The starting design is an antibody Fv modelled against the penicillinase repressor from Flavobacterium.

Target sequence: MKPIKTKVTPDQIMALEKLMEQLVDFKPTAISNKVVKSVLEDVADKIHVRYRKIIKSADLFNAKKTIGLELKYHEAASMHTFIQMSLPNIPKEEKAYNDLFKLSNDLHQKLI

Starting design: VH: EVQLVESGGGLIQPGGSLRLSCAASGLKYNWSYMSWVRQAPGKGLEWVSVINSYGNSAYADSVKGRFTISRDNSKNTLYLQMNSLRAEDTAVYYCARGDTALNSWGQGTLVTVSS VL: DIQMTQSPSSLSASVGDRVTITCQASQDIDNLLNWYQQKPGKAPKLLIYDASSLYTGVPSRFSGSGSGTDFTFTISSLQPEDIATYYCQQSLIAPYTFGQGTRLEIK

The two are predicted to dock like this:
Amino acid sequence: MKPIKTKVTPDQIMALEKLMEQLVDFKPTAISNKVVKSVLEDVADKIHVRYRKIIKSADLFNAKKTIGLELKYHEAASMHTFIQMSLPNIPKEEKAYNDLFKLSNDLHQKLI
Amino acid sequence: EVQLVESGGGLIQPGGSLRLSCAASGLKYNWSYMSWVRQAPGKGLEWVSVINSYGNSAYADSVKGRFTISRDNSKNTLYLQMNSLRAEDTAVYYCARGDTALNSWGQGTLVTVSS
Amino acid sequence: DIQMTQSPSSLSASVGDRVTITCQASQDIDNLLNWYQQKPGKAPKLLIYDASSLYTGVPSRFSGSGSGTDFTFTISSLQPEDIATYYCQQSLIAPYTFGQGTRLEIK
């Protein structure tokens, strides 16, 4: 499978870091969801690296800044799944909902 | 409709401290970026500070190390802690809301720093 | 920091006139420029965002244009209630600096 390349905003990195922190409390029973968790534990390291870099940068408040993510197909698919599972728990009026919703749509377009 | 109300302004001597509050109402879970903007008497607008939805902040160089922006989401309240105040900090302080454009503003609270 | 320079600093015009205010950024800010109106004794109000997008509820006589470093704000037919000071602001990167303002009076 070809790798999935996407660009994310600084705010999307903030939202993803927070989402990855929730993995410790994600306790799936279905095998498919256990695979999602296992895959995302490795992806979380990639997100944390971007997070640590951007929070020390003036670019955190740069409206045109984008950060590249390169994900294997199964990593992008697992991330899309976990975002979709998490969106119902986030009020639609919160910034994180919009940040994750936009990323979810971009990943979906690249996975199909 | 979003309403923003500043409080905590007053007269203070140079070197003193004040904490401004901005009570937000009409928000549901709709936290965007929140900013402080000030205006010295008879002068133009000056951007002071911003805090994003995730708690990260930035400051104008003129206030870095002296002012701290923070927020308490449980109280829908934005704060500006102002330390080591100087005469040039005398201004009306507005809180404002928006990520690319400041689309909601409070009425302002006056801070006067004078010997 | 990005410097924002407005021209003119003040102007007088008659009701019905076309009024133009310019704003120049010290570096390329794409279209990330806002225009605000401030009436005496009041807080500013957003009129235009992203250089040319009219904010909700703002009369259609207000418009904006430009990109890069040179921006223009226009009132197509000046009304008496348009007495105010107008500010541009860049929204590309913090610090989100304002222009020095343009005071508009009615003759």

All structures and binding effects are predictions from modelled interfaces, not measurements. HC and LC mark the antibody's heavy and light chains, each numbered sequentially; unmarked residues are the target's.

HC Tyr33, HC Val50, HC Asn52, HC Asn56 and HC Ala58 gather around Phe61, in a target loop that the LC holds through backbone hydrogen bonds and a salt bridge to Lys64. HC Tyr54 rests against nearby helices.

## Mutant 1

HC Tyr33 hydrogen-bonds to Asp11 and touches Phe61; LC Ile93 touches Asn62. What follows from changing HC tyrosine 33 to tryptophan and LC isoleucine 93 to lysine?

Result: Predicted binding is far weaker. Tryptophan reaches Lys95 but loses the Asp11 hydrogen bond, a plausible cost, though the lysine, still against Asn62, may contribute.

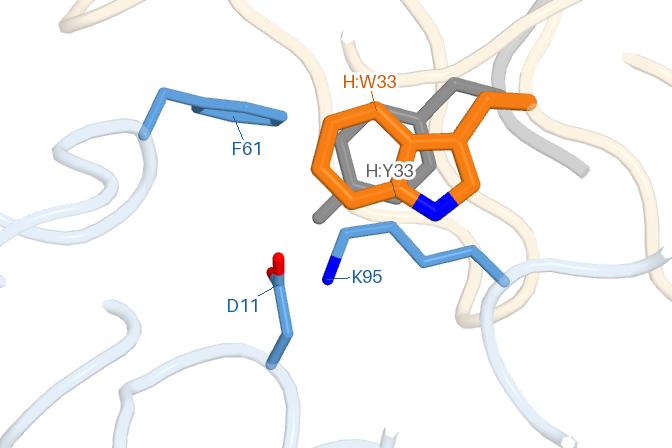
HC tyrosine 33 (gray) to tryptophan (orange), overlaid beside target Asp11, Phe61 and Lys95 (blue). In every panel, a dashed line is a polar contact in that particular model; the text counts only contacts that most of the models share.

## Mutant 2

HC Ser53 meets Lys95, and LC Leu32 meets Lys64. What about HC serine 53 to valine with LC leucine 32 to tyrosine?

Result: Predicted affinity falls. Both contacts persist and tyrosine adds Ala63, so the contacts offer no explanation.

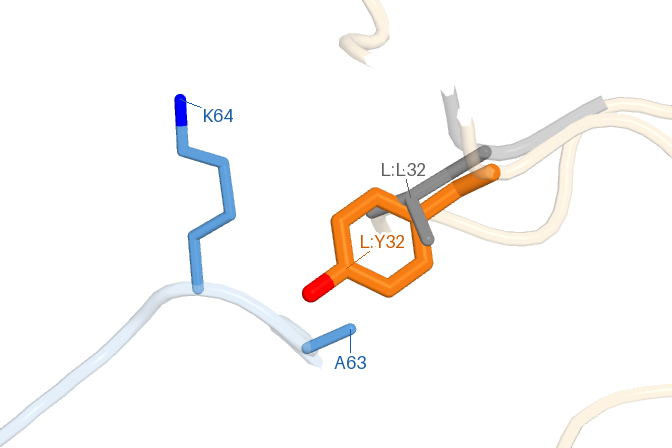
LC leucine 32 to tyrosine, beside Ala63 and Lys64.

## Mutant 3

How does LC isoleucine 93 to tryptophan fare at the Asn62 contact?

Result: It comes out far behind in the prediction. Tryptophan still touches Asn62, but its bulk may fit poorly between neighbours that hydrogen-bond to the target backbone.

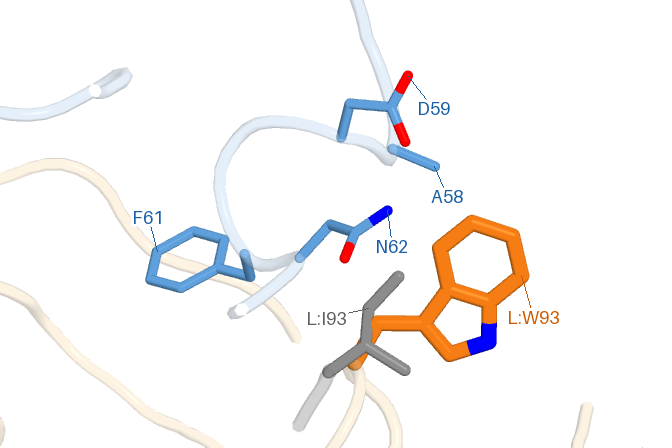
LC isoleucine 93 to tryptophan, near Phe61 and Asn62.

## Mutant 4

HC Tyr29 grazes Glu93, and LC Leu32 lies against Lys64. What do HC tyrosine 29 to leucine and LC leucine 32 to tyrosine do?

Result: Predicted binding is stronger, making this the running best. Leucine has no lasting target contact, while tyrosine covers Ala63 and Lys64. Lys95 gains a backbone hydrogen bond with HC Trp31 and contact with HC Asp99. These additions may explain the gain, but neither replacement is isolated.

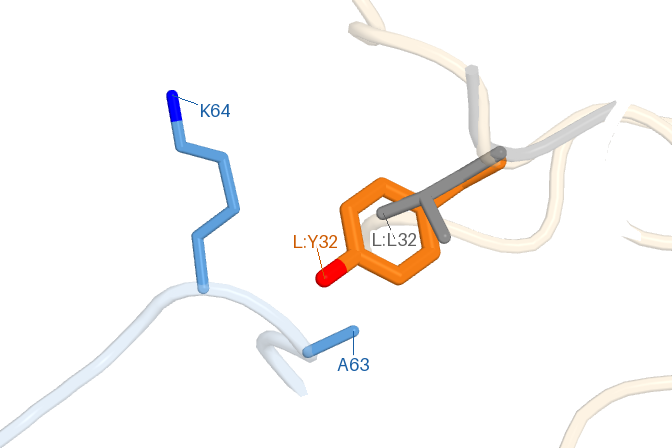
LC leucine 32 to tyrosine, with Ala63 and Lys64.

## Mutant 5

HC Asp99 now touches Lys95. What happens on changing HC aspartate 99 to serine?

Result: The replacement is computed to be unfavorable. That contact and the HC Trp31 backbone bond both disappear, suggesting that aspartate helps position the positively charged Lys95.

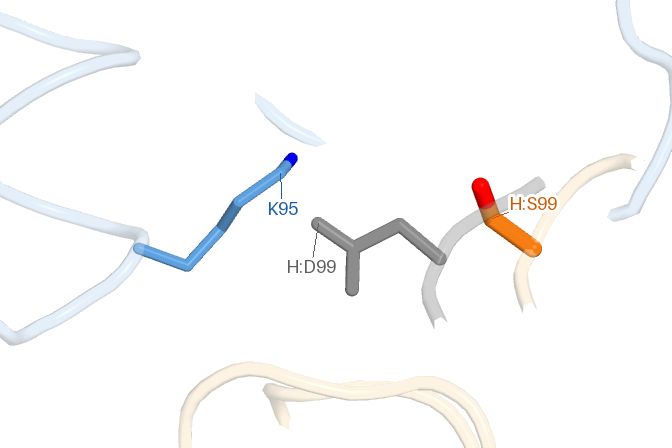
HC aspartate 99 to serine, near Lys95.

## Mutant 6

HC Tyr54 touches Asp11, Met14, Ala15 and Ala96 and hydrogen-bonds to target Asp99. LC Tyr32 covers Ala63 and Lys64; LC Tyr96 hydrogen-bonds to Phe61's backbone. What about HC tyrosine 54 to serine, LC tyrosine 32 to aspartate and LC tyrosine 96 to arginine?

Result: Predicted affinity falls sharply. The antibody cannot be placed reliably, perhaps because so much aromatic surface is gone.

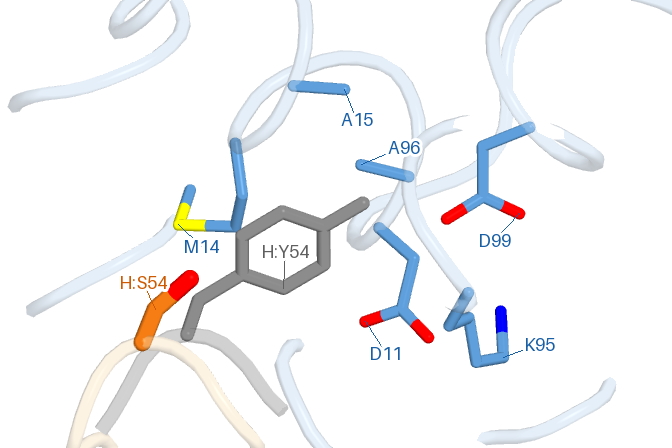
HC tyrosine 54 to serine, overlaid on the earlier pose near Asp11, Met14 and Ala96.

## Mutant 7

LC Tyr32 and LC Leu92 both contact Ala63 and Lys64, while HC Leu29 lacks a steady partner. What follows from HC leucine 29 to tyrosine, LC tyrosine 32 to leucine and LC leucine 92 to aspartate?

Result: Predicted binding is much weaker. Aspartate forms a salt bridge with Lys64, but leucine only brushes Ala63 and HC Trp31 loses its backbone bond. The new charge pair apparently cannot offset undoing the earlier replacements.

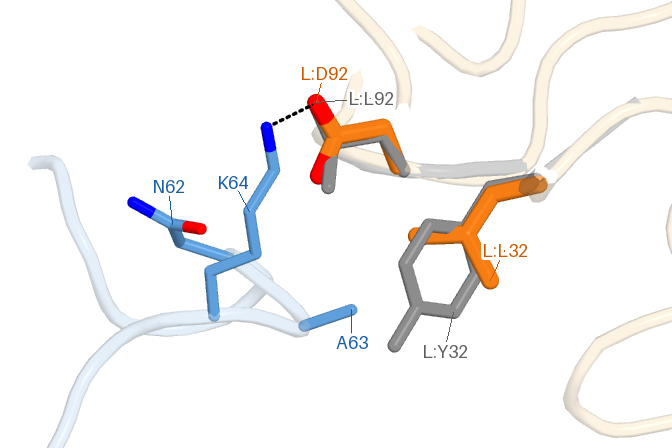
LC leucine 92 to aspartate and LC tyrosine 32 to leucine, overlaid near Ala63 and Lys64.

## Mutant 8

HC Trp31 lies against Glu93 and Glu94 and shares a backbone bond with Lys95. How does HC tryptophan 31 to arginine fare?

Result: It is computed to be highly unfavorable. Arginine touches both glutamates but loses the bond, so shape may matter more here than complementary charge.

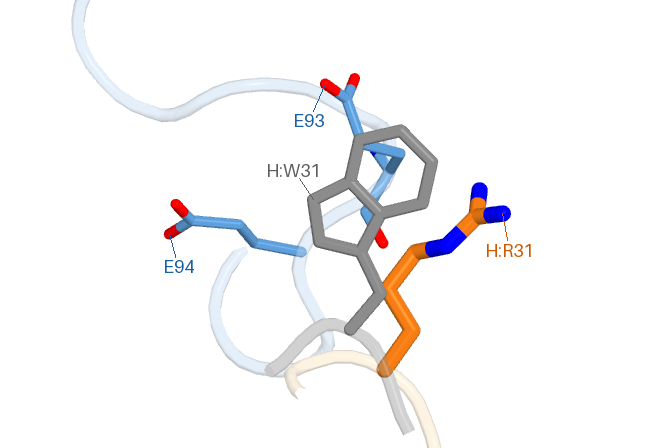
HC tryptophan 31 to arginine, beside Glu93 and Glu94.

## Mutant 9

HC Asn56 touches Leu60 and Phe61, HC Asp99 touches Lys95, and LC Ala94 touches Phe61. What about HC asparagine 56 to isoleucine, HC aspartate 99 to tyrosine and LC alanine 94 to phenylalanine?

Result: The prediction puts this mutant far behind. Tyrosine retains Lys95, isoleucine trades Phe61 for Ile55, and phenylalanine keeps only the backbone bond to Phe61. Larger side chains probably disturb the fit around that ring.

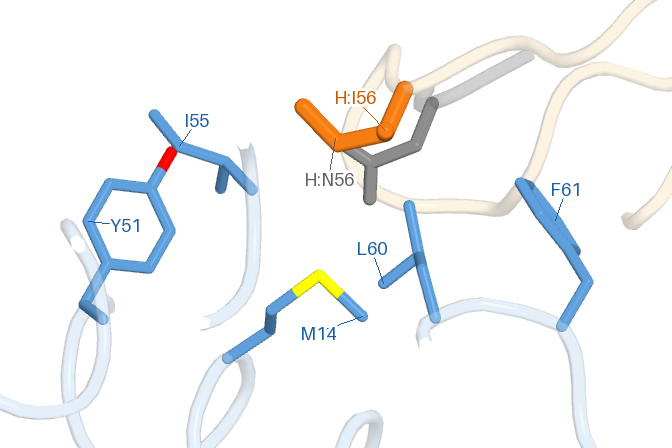
HC asparagine 56 to isoleucine, near Ile55, Leu60 and Phe61.

## Mutant 10

What does LC tyrosine 32 to isoleucine do where the ring covers Ala63 and Lys64?

Result: Predicted affinity falls. Isoleucine only skims both residues, probably lacking the ring's reach and broad face.

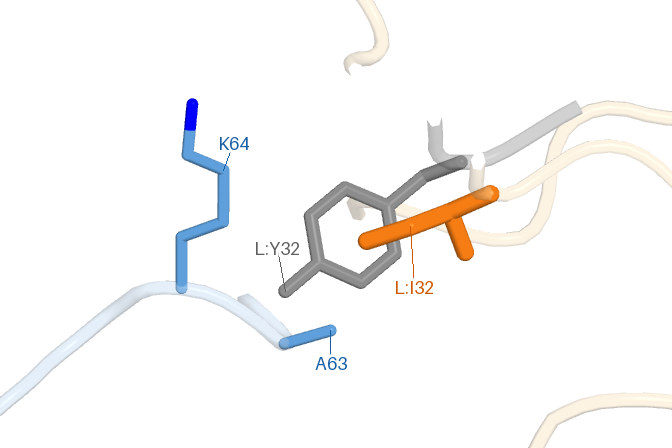
LC tyrosine 32 to isoleucine, beside Ala63 and Lys64.

## Mutant 11

LC Tyr96 hydrogen-bonds to Phe61's backbone. What follows from LC tyrosine 96 to aspartate?

Result: Predicted binding is far weaker. Aspartate seems too short to reach the target, and HC packing against Asp11 and Phe61 also loosens.

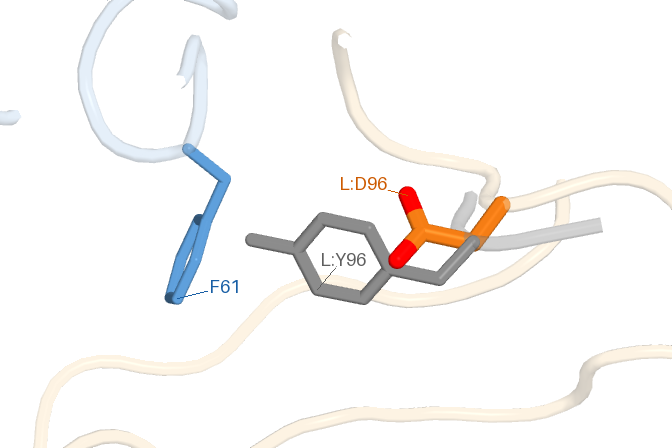
LC tyrosine 96 to aspartate, near Phe61.

## Mutant 12

HC Lys28 has no regular target contact, and HC Ser53 grazes Lys95. HC Tyr54 sits against Asp11, Met14, Ala15 and Ala96, hydrogen-bonded to target Asp99. What about HC lysine 28 to threonine, HC serine 53 to valine and HC tyrosine 54 to phenylalanine?

Result: Predicted affinity rises, giving a new running best. The pose shifts: phenylalanine meets Met14, Glu17, Lys18, Glu21 and Tyr51, valine meets Lys18, and threonine brushes Glu94. HC Trp31 gives up its backbone bond and reaches Lys18 and Leu19. Nonpolar packing along this helix probably helps, though the credit belongs to the set.

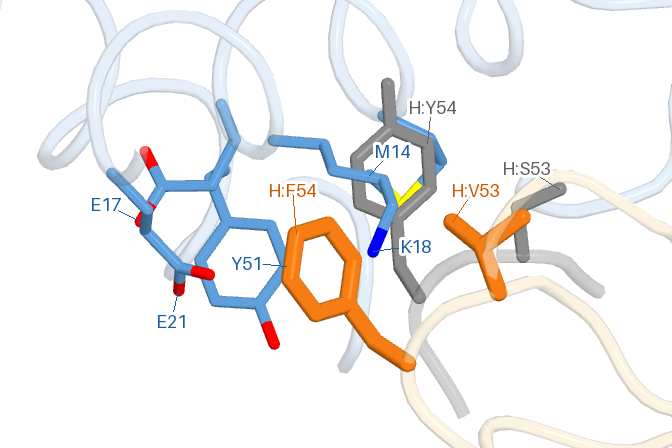
HC tyrosine 54 to phenylalanine and HC serine 53 to valine, overlaid near Met14, Lys18 and Tyr51.

## Mutant 13

HC Val50 touches Phe61, HC Asn56 touches Ile55 and Leu60, and LC Asp30 pairs with Lys64. How do HC valine 50 to leucine, HC asparagine 56 to glycine and LC aspartate 30 to tryptophan fare?

Result: Together they are computed to be very unfavorable. No dependable pose emerges; altered loop packing and removal of the salt bridge are possible causes.

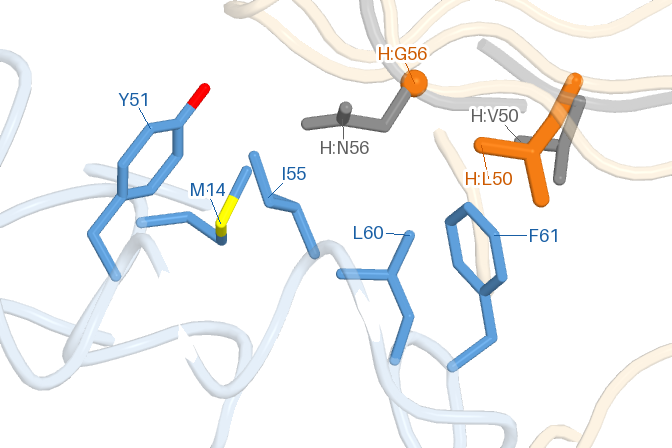
HC asparagine 56 to glycine and HC valine 50 to leucine, near Ile55, Leu60 and Phe61.

## Mutant 14

HC Asp99 still touches Lys95 and now lies near Asp11. What does HC aspartate 99 to serine do here?

Result: It comes out ahead in the prediction and becomes the running best. Serine only grazes Lys95, while HC Tyr33 gains Lys95 and HC Arg97 gains Glu93. Relieving repulsion from Asp11 in the shifted pose may explain the contrast with mutant 5.

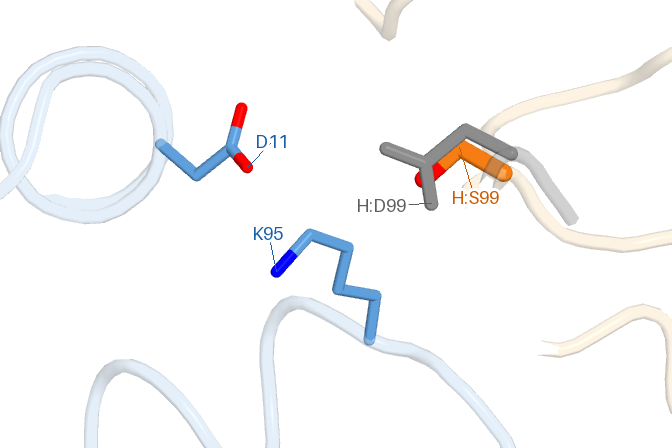
HC aspartate 99 to serine, near Asp11 and Lys95.

## Mutant 15

HC Arg97 touches Glu93 and forms a salt bridge with Glu94. What about HC arginine 97 to tyrosine?

Result: Predicted binding is weaker. Tyrosine hydrogen-bonds to Glu94, but a neutral ring probably suits this acidic loop less well.

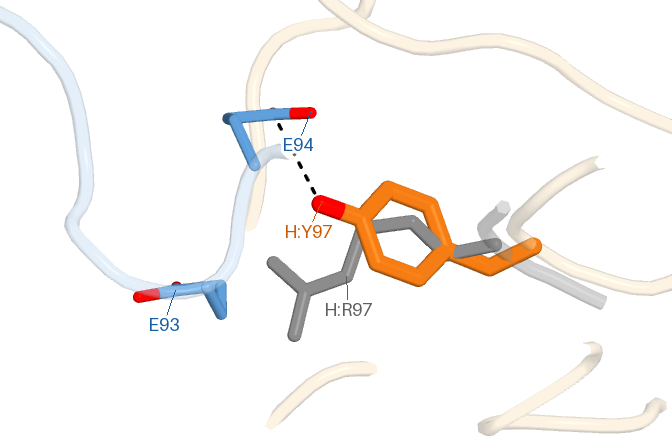
HC arginine 97 to tyrosine, beside Glu93 and Glu94.

## Mutant 16

HC Tyr33 hydrogen-bonds to Asp11 and touches Lys95; LC Ala94 holds Phe61. What follows from HC tyrosine 33 to glutamate with LC alanine 94 to methionine?

Result: Predicted affinity falls steeply, and the pose is uncertain. Glutamate may repel Asp11, and methionine may crowd Phe61.

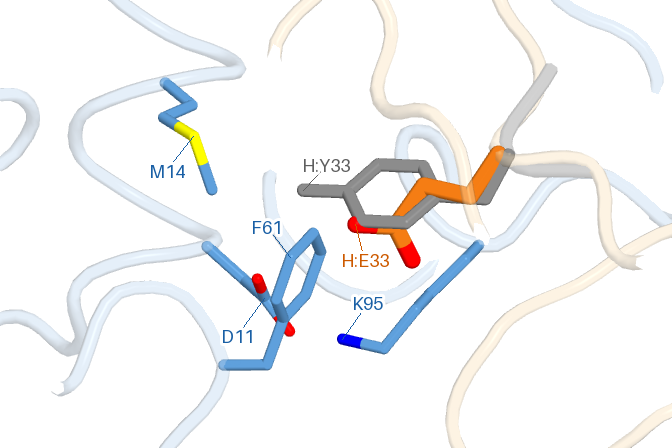
HC tyrosine 33 to glutamate, near Asp11, Phe61 and Lys95.

## What the target wants

Mutant 14 is the overall best, with predicted binding far stronger than the start. It carries HC Thr28, HC Leu29, HC Val53, HC Phe54, HC Ser99 and LC Tyr32.

Final design: VH: EVQLVESGGGLIQPGGSLRLSCAASGLTLNWSYMSWVRQAPGKGLEWVSVINVFGNSAYADSVKGRFTISRDNSKNTLYLQMNSLRAEDTAVYYCARGSTALNSWGQGTLVTVSS VL: DIQMTQSPSSLSASVGDRVTITCQASQDIDNYLNWYQQKPGKAPKLLIYDASSLYTGVPSRFSGSGSGTDFTFTISSLQPEDIATYYCQQSLIAPYTFGQGTRLEIK

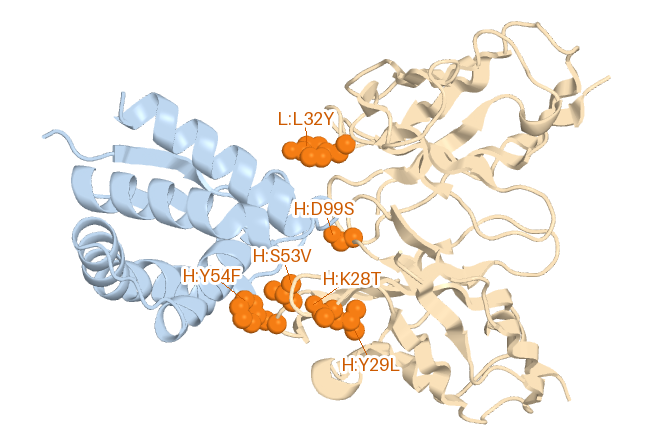
The final complex, target pale blue and antibody pale orange, with replaced side chains as orange spheres.

The predictions favor a close fit around Phe61, with compact HC Val50 and LC Ala94, and LC backbone bonds along that loop. They favor aromatics nearby: HC Trp31 and HC Phe54 against the helices, HC Tyr33 hydrogen-bonded to Asp11, LC Tyr32 over Ala63 and, at least in the earlier pose, LC Tyr96. The preferred design also pairs HC Arg97 with Glu94 and LC Asp30 with Lys64.

They disfavor stripping those rings, placing tryptophan at LC 93, or leaving an acid near Asp11. Larger residues at LC 94 also look unfavorable, though they appear only alongside other replacements.